Interviewer: What surface of the target does the binder cover?

Designer: A mostly helical patch and its neighboring loops, with both nonpolar and polar side chains, on a pimeloyl-ACP methyl ester carboxylesterase from Actinomycetota. The binder is a nanobody. Every structure and binding effect here is computed, not measured.

Interviewer: The target sequence is: MSESTIVTTTEGYAPVNGLQMYWRSYGEGGTPLVVVHGGFGLVDTWGGLLEELAERRQVIAVELQGHGRTADIDRPFARESFGDDLGALIEHLGLEQVDLFGYSLGAVASLRAAIQHPDRIRKLVLVSTVYKSDGFFPEVREAMAQVGSGGFEMMRHSPAYAAYAAVAPDVDAFPALMDRTGDLLRQPYDWTEEVRALRPPTLLVYADADSVPPSHIAEFFALIGGGLRDANWDGSLRPASRLAVLPGRTHYDITASPLLVPTVVDFLDS

The starting nanobody is: QVQLQESGGGLVQAGGSLRLSCAASGSISDGVLMGWYRQAPGKQREFVAISQGDYLNYAGSVKGRFTISRDNAKNTVYLQMNSLEPEDTAVYYCNVNIWAVDYWGQGTQVTVSA

This is the structural model for those sequences.
Amino acid sequence: MSESTIVTTTEGYAPVNGLQMYWRSYGEGGTPLVVVHGGFGLVDTWGGLLEELAERRQVIAVELQGHGRTADIDRPFARESFGDDLGALIEHLGLEQVDLFGYSLGAVASLRAAIQHPDRIRKLVLVSTVYKSDGFFPEVREAMAQVGSGGFEMMRHSPAYAAYAAVAPDVDAFPALMDRTGDLLRQPYDWTEEVRALRPPTLLVYADADSVPPSHIAEFFALIGGGLRDANWDGSLRPASRLAVLPGRTHYDITASPLLVPTVVDFLDS
Amino acid sequence: QVQLQESGGGLVQAGGSLRLSCAASGSISDGVLMGWYRQAPGKQREFVAISQGDYLNYAGSVKGRFTISRDNAKNTVYLQMNSLEPEDTAVYYCNVNIWAVDYWGQGTQVTVSA
């Protein structure tokens, strides 16, 4: 009989930039890993992934402005604000430096945090995101432009809403969360030069059928110093940054891949 | 654009069964929110069943009688309807929700005679 892993958890709210930002900590040791959910997600959305990561390090899962337990405030959604919120959270927790893992919207927030607060981030993991808004397939950009409370009638029956309704301070705020997310998604950006100057070693993770064309993935990897030359037979010219494309997955189910955690852990421990 | 085509509707006597199919025009995965809704004449569209990964949810009026399932290799979602009642008479619509945006099929008529 294999031993059961008991993961110690603690939780709290961090007063950062006008938010009471919810966080939950799992495990102990190593460099803390901050984990950031996708749009309409929350800490509980990760399921067993957080405990699996916490087998070898402290994991701190957070909830972005207006998501889950983190009440919204009178401040527009902005990618740069999310980046500053993550930086302020790291400081509030008394952490000099962390690893940072973000999925989808959380990857955008994590990328901004690393651009704006590079000394706080040891290693960066970005799952299913782009360095510029035009990096998505055109049909994805069209769908993102339509995001808003007009979709709430169907969303109220979804697992995302069920999870939100179980924990949110104001359940009636979900339509506003949809509208503010849509407003954010319609804002264009191009971070080519900022990504070219990105300092932390970075792992890019994609599904092989993600919402992002392979050409953009290759361009992103090149910007962070990857894939520019043969690494030599002994690997002596290998860049610090990595790329993983997980087979048989989409943008919508990549976090369920059994390959995700081993791929991330190998990078973080390298 | 996602295009959805329902089939399998028809006339059936009370107590009978039907299986509805919804074929999607593109590749779909377990992570995509898919479901069935229905609209009886003079009534508002109502939720029937939804599937996302291992998550399943049913309206109370159909729980235990209807089963939603998926065949991702065929890009198809199914609704198995057993123990049909006249009150199940409606146009049944397939739905996909992507990026919190709903896409609908054209609907298939189900008529349950007493």
């Amino acid at each position: 009989m294999s031993e059961s892993t008991i993961v110690t958890t603690t939780e709290g709210y961090a007063p950062v930039n006008g938010l009471q930002m919810y966080w939950r900590s799992y495990g102990e040791g190593g460099t803390p890993l901050v984990v950031v959910h996708g749009g309409f997600g929350l800490v509980d959305t990760w399921g067993g992934l957080l405990e699996e990561l916490a087998e070898r390090r402290q994991v701190i899962a957070v909830e972005l402005q207006g998501h889950g337990r983190t009440a919204d405030i009178d401040r527009p959604f902005a990618r740069e604000s999310f980046g500053d919120d993550l930086g302020a959270l790291i400081e509030h927790l008394g952490l000099e430096q962390v690893d940072l893992f973000g999925y989808s919207l959380g990857a955008v927030a994590s990328l901004r945090a690393a651009i704006q607060h590079p000394d706080r981030i040891r290693k960066l993991v970005l799952v299913s995101t782009v360095y510029k808004s035009d990096g998505f397939f055109p049909e994805v950009r069209e769908a993102m432009a339509q995001v808003g409370s007009g979709g709430f009638e169907m969303m109220r029956h979804s697992p995302a809403y069920a999870a939100y309704a179980a924990v949110a301070p104001d359940v009636d705020a979900f339509p506003a969360l949809m509208d503010r997310t849509g407003d954010l998604l319609r804002q264009p950006y191009d971070w080519t030069e900022e990504v070219r100057a990105l300092r932390p070693p970075t792992l890019l993770v994609y599904a092989d059928a993600d919402s992002v064309p392979p050409s953009h993935i290759a361009e992103f990897f090149a910007l962070i110093g990857g894939g520019l030359r043969d690494a030599n037979w002994d690997g002596s010219l290998r860049p610090a940054s990595r790329l993983a494309v997980l087979p048989g997955r989409t943008h919508y189910d990549i976090t369920a891949s059994p390959l995700l955690v081993p791929t991330v852990v190998d990078f973080l421990d390298s | 654009q996602v295009q959805l085509q329902e089939s399998g509707g028809g006339l059936v006597q009370a107590g009978g069964s039907l299986r509805l199919s919804c074929a999607a025009s593109g590749s779909i995965s377990d992570g995509v929110l898919m479901g069935w809704y229905r609209q009886a004449p003079g009534k508002q569209r109502e939720f029937v069943a939804i599937s996302q990964g291992d998550y399943l949810n049913y309206a109370g009026s159909v729980k235990g009688r209807f089963t939603i399932s998926r065949d991702n290799a065929k890009n198809t979602v199914y609704l198995q309807m057993n123990s049909l009642e006249p009150e199940d008479t409606a146009v049944y619509y397939c739905n996909v929700n992507i990026w919190a945006v709903d896409y609908w099929g054209q609907g298939t008529q189900v008529t349950v005679s007493a």

Numbering runs sequentially along each chain, without an antibody scheme, and each candidate makes substitutions in the incumbent, the best binder so far. Take G31A in CDR1, where glycine grazes the target's Y252 and D253. Is the target held more firmly?

Designer: No, about as firmly, by prediction. Alanine rests against the target's Y252, so a methyl group seems to fit without adding much. The starting design stays.

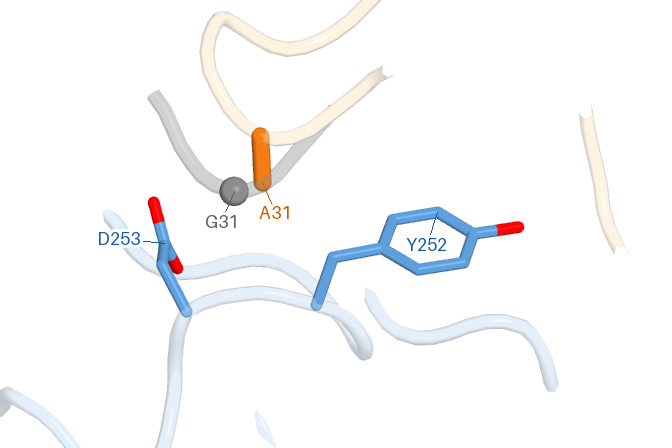
G31A beside the target's Y252 and D253, with the old side chain gray, the new one orange and target residues blue. Throughout, dashed lines are the polar contacts of just the one model drawn; some don't hold up in repeat predictions, and the text doesn't count them.

Interviewer: In CDR3, W99 touches the target's V140, A143, M144, H251 and Y252, hydrogen bonding to the last, while A100 meets its F40 and M155. Which way does W99Y+A100G move binding?

Designer: Downward, in the model. Tyrosine keeps the target's V140, M144 and Y252 but loses the hydrogen bond, and glycine only skims the surface. Both remove nonpolar bulk, so either could be responsible. Neither is kept.

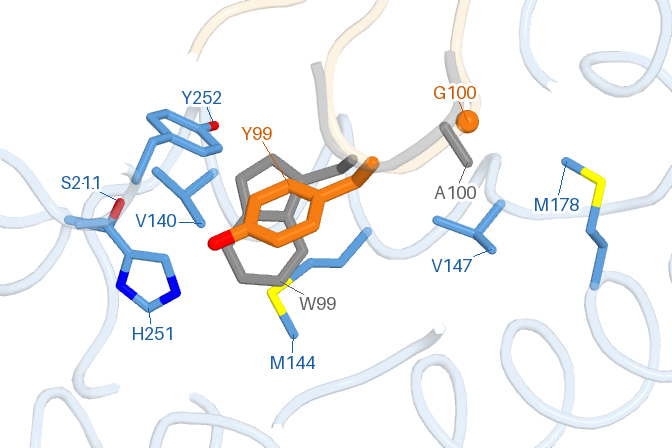
W99Y+A100G with the target's V140, M144, H251 and Y252.

Interviewer: Y55 in CDR2 lies against the target's S158 and P159, and D102 in CDR3 against its M154. Is Y55F+D102T an improvement or a regression?

Designer: A predicted improvement, and the new incumbent. Both positions keep their partners, while the binder's Y37 trades contact with the target's M154 for a hydrogen bond to its E153. Shedding a hydroxyl beside proline and a charge beside methionine may suit those nonpolar neighbors, though this candidate cannot divide the credit.

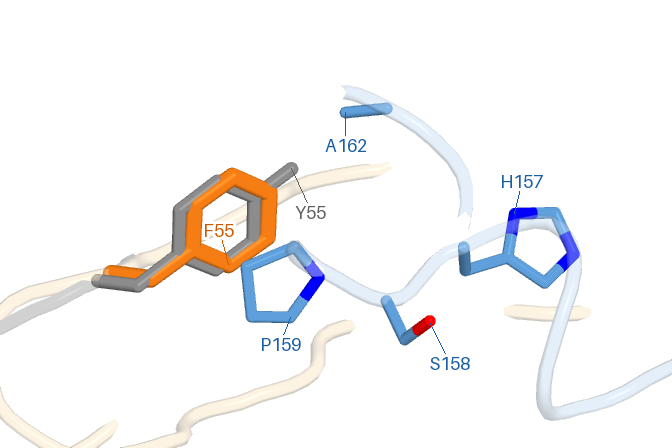
Y55F near the target's H157, S158, P159 and A162.

Interviewer: In CDR1, V32 touches the target's Y252, and L33 its M154 and S158. Does V32S+L33H improve binding?

Designer: No, a large regression is predicted. The model cannot place the binder reliably, so there are no new contacts to read. Making both hydrophobic residues more polar plausibly weakens their packing.

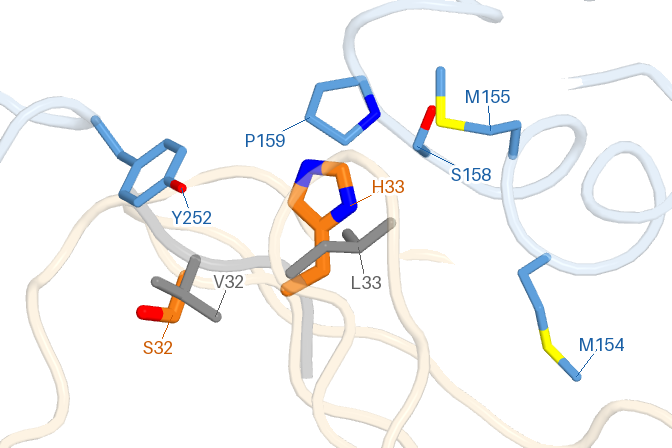
V32S+L33H with the target's M154, S158 and Y252.

Interviewer: I50 in CDR2 meets the target's M154 and H157. I'm curious whether I50F gives a firmer hold.

Designer: Yes, firmer by prediction, so it joins the incumbent. Phenylalanine keeps both partners, and its broad ring probably covers them better. The surroundings shift too: the binder's Y37 and W104 gain contact with the target's M154 as L33 and N95 lose it, and the binder's W99 leaves the target's H251.

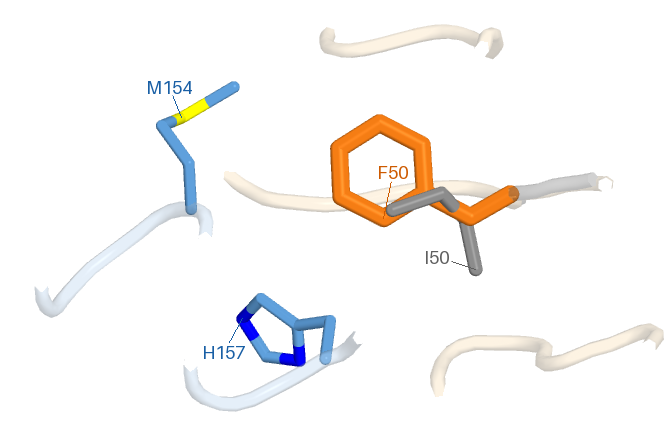
I50F beside the target's M154 and H157.

Interviewer: W99 now sits among the target's A143, M144, V147, L185 and Y252, still hydrogen bonded to Y252. What direction does binding take with W99F?

Designer: Steeply downward, as computed. Phenylalanine touches the target's V140, M144, H251 and Y252, but misses A143, V147 and L185 and cannot make the hydrogen bond. Tryptophan's larger ring system and its NH probably both matter, which also fits the earlier tyrosine result.

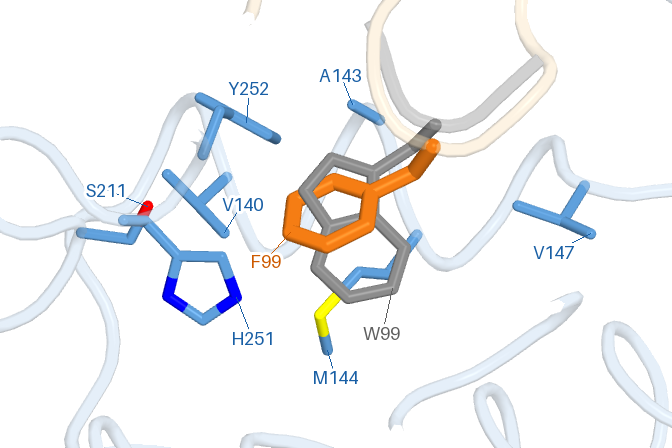
W99F among the target's A143, M144, V147 and Y252.

Interviewer: G31 lightly brushes the target's Y252 and D253. Is G31Y a step forward or back?

Designer: A long step back, in the prediction, with no trustworthy pose. Alanine was tolerated here, so I suspect tyrosine needs more room than there is.

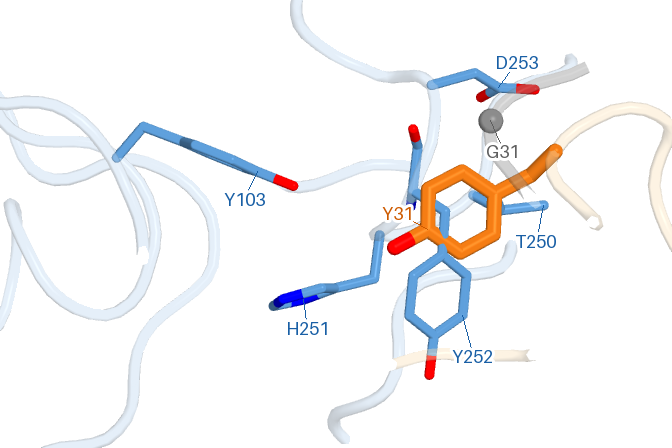
G31Y laid onto the incumbent's pose, near the target's T250, H251, Y252 and D253.

Interviewer: W99 has that same nonpolar pocket and hydrogen bond, and T102 touches the target's M154. Does W99F+T102S represent an improvement?

Designer: No, predicted binding falls sharply and the pose is uncertain. W99F alone already costs a great deal, so this says little about serine.

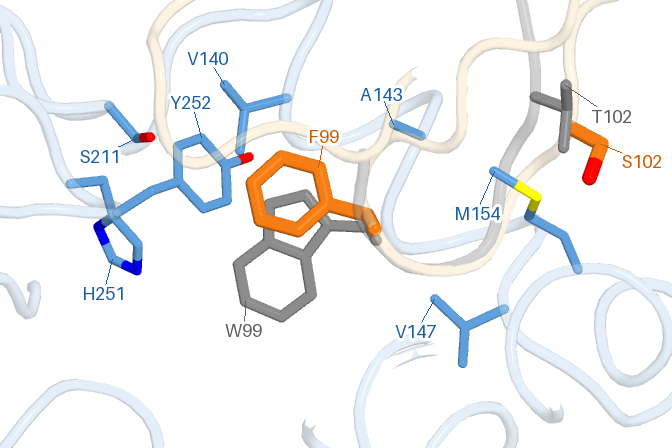
W99F+T102S with the target's A143, V147, M154 and Y252.

Interviewer: In CDR3, N97 contacts the target's M154, and I98 its Y252. Would N97D+I98E bind more firmly?

Designer: No, much less firmly, according to the model, which finds no dependable arrangement. Burying negative charges against methionine and an aromatic ring is likely costly, but I cannot separate the substitutions.

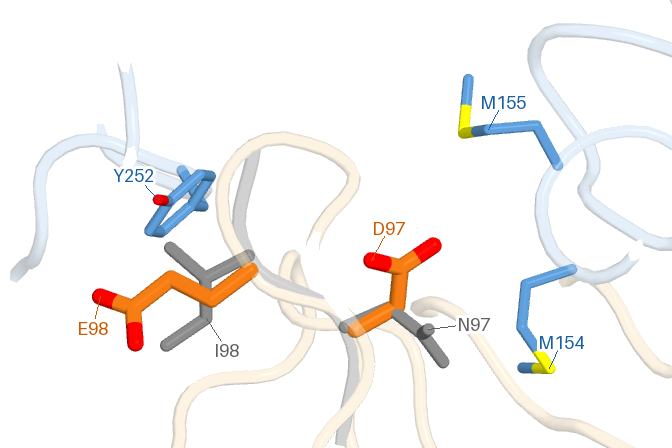
N97D+I98E beside the target's M154, M155 and Y252.

Interviewer: Where does G31I send binding, given glycine's faint contact with the target's Y252 and D253?

Designer: Far downward, by prediction, again without a reliable placement. Isoleucine branches close to the backbone and may crowd the target's loop or distort CDR1.

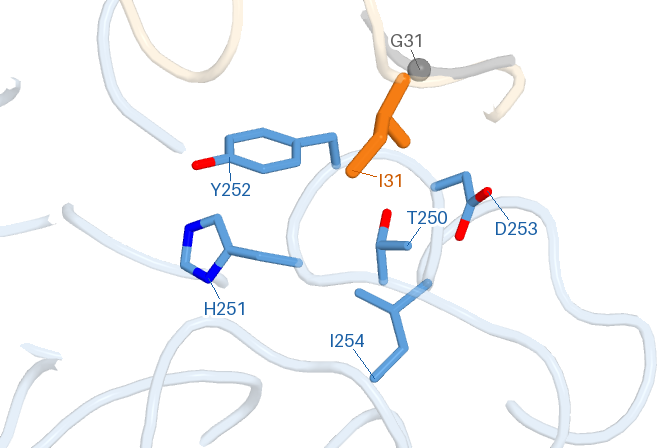
G31I laid onto the incumbent's pose, near the target's T250, Y252 and D253.

Interviewer: F55 lies against the target's S158 and P159. Is F55Y an improvement or a regression?

Designer: A large predicted regression. Tyrosine has the same partners, and the binder's W99 regains the target's H251, so contacts don't explain the drop. The hydroxyl may be costly to bury. This does isolate position 55, suggesting that phenylalanine contributed to the earlier paired gain.

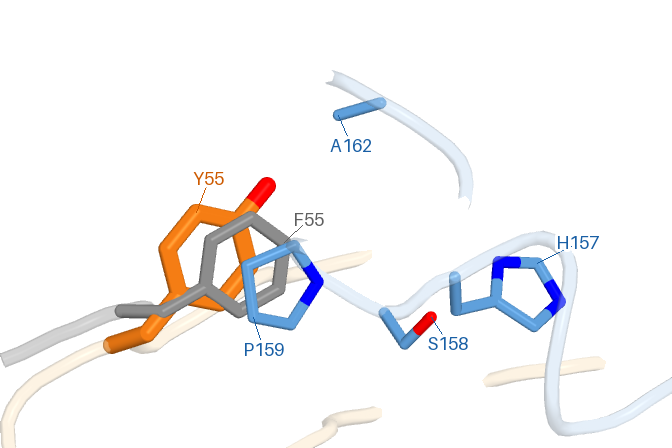
F55Y with the target's H157, S158, P159 and A162.

Interviewer: L33 rests on the target's S158, and N97 on its M154. Does L33H+N97Y improve matters?

Designer: No, the model has it binding far worse. Tyrosine reaches the target's M154 and M155, but histidine only grazes M155 and S158. The binder's S29 loses its hydrogen bond to the target's T250, V32 leaves the target's Y252, and F50 slides from the target's M154 toward S158 and P159. Either substitution could be displacing the binder.

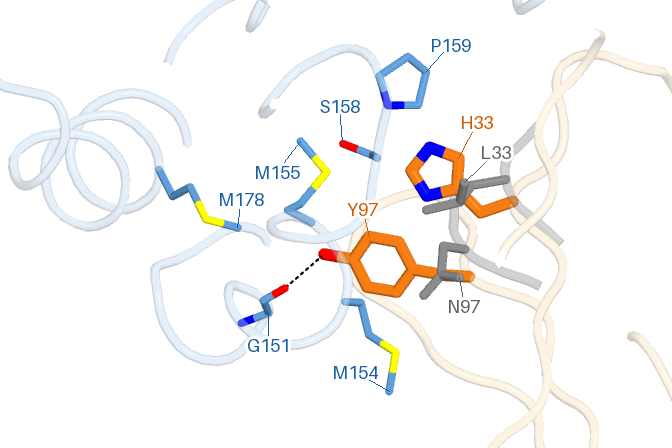
L33H+N97Y near the target's M154, M155, S158 and P159.

Interviewer: F50 covers the target's M154 and H157. Does F50L leave the target more firmly bound?

Designer: No, less firmly, as modelled. Leucine retains both partners, but the binder's Y37 and W104 lose the target's M154, while N95 regains it. Since isoleucine and leucine both trail phenylalanine, the aromatic ring appears to support better packing here.

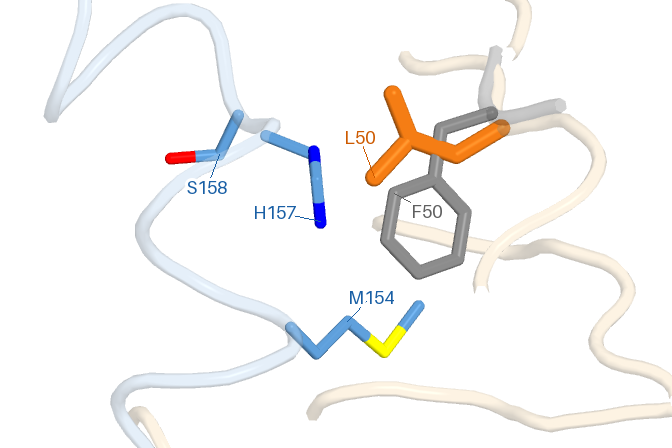
F50L beside the target's M154, H157 and S158.

Interviewer: And which direction for G31L, replacing the glycine that skims the target's Y252 and D253?

Designer: Sharply downward, in the prediction. Leucine does contact the target's Y252, but the binder's S29 loses its hydrogen bond to the target's T250, and L33 and T102 lose their previous partners. As with tyrosine and isoleucine, bulk seems to disrupt the fit, costing more than the new contact earns.

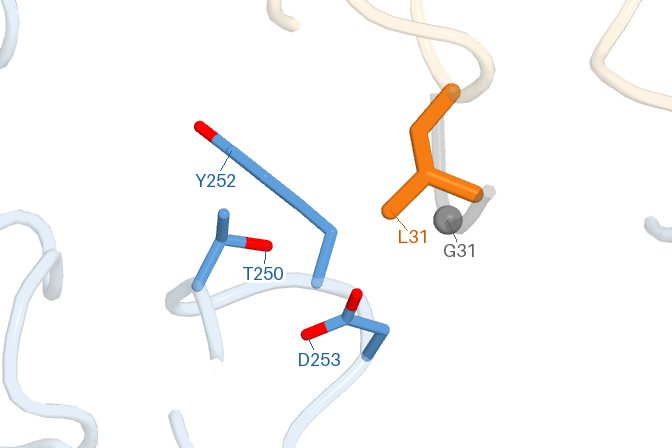
G31L with the target's T250, Y252 and D253.

Interviewer: Which design comes out best overall?

Designer: The one carrying I50F+Y55F+D102T. It is predicted to bind far better than the start, with a confidently modelled interface.

Its sequence is: QVQLQESGGGLVQAGGSLRLSCAASGSISDGVLMGWYRQAPGKQREFVAFSQGDFLNYAGSVKGRFTISRDNAKNTVYLQMNSLEPEDTAVYYCNVNIWAVTYWGQGTQVTVSA

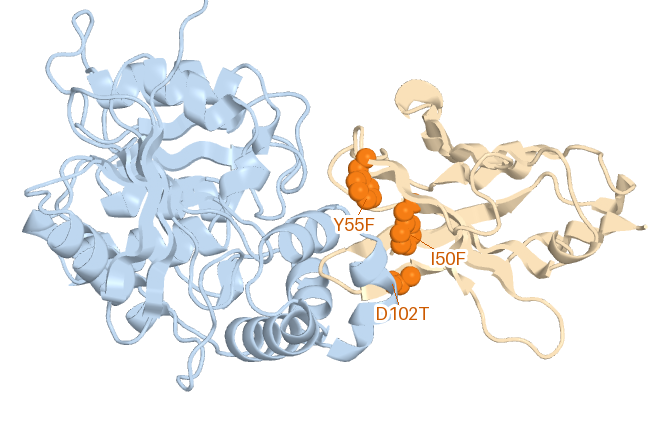
The final complex, with the target pale blue, the binder pale orange and side chains that differ from the start as orange spheres.

Interviewer: So what does this target want from a binder?

Designer: The predictions favor tryptophan at binder position 99, filling the pocket around the target's M144, V147 and L185 and hydrogen bonding to its Y252. They favor phenylalanine at 50, over the target's M154 and H157, and at 55, against its S158 and P159. Uncharged N97 and T102 beside the target's M154 and hydrophobic V32, L33 and I98 also belong to the best design, though they were changed only in pairs. Hydrogen bonds complete the interface, from the binder's S29 to the target's T250 and D253, Y37 to E153, and N57 to the backbone of H157.

The predictions argue against residues larger than alanine at binder position 31, smaller rings at 99, aliphatic replacements at 50, tyrosine at 55, and paired acids at 97 and 98.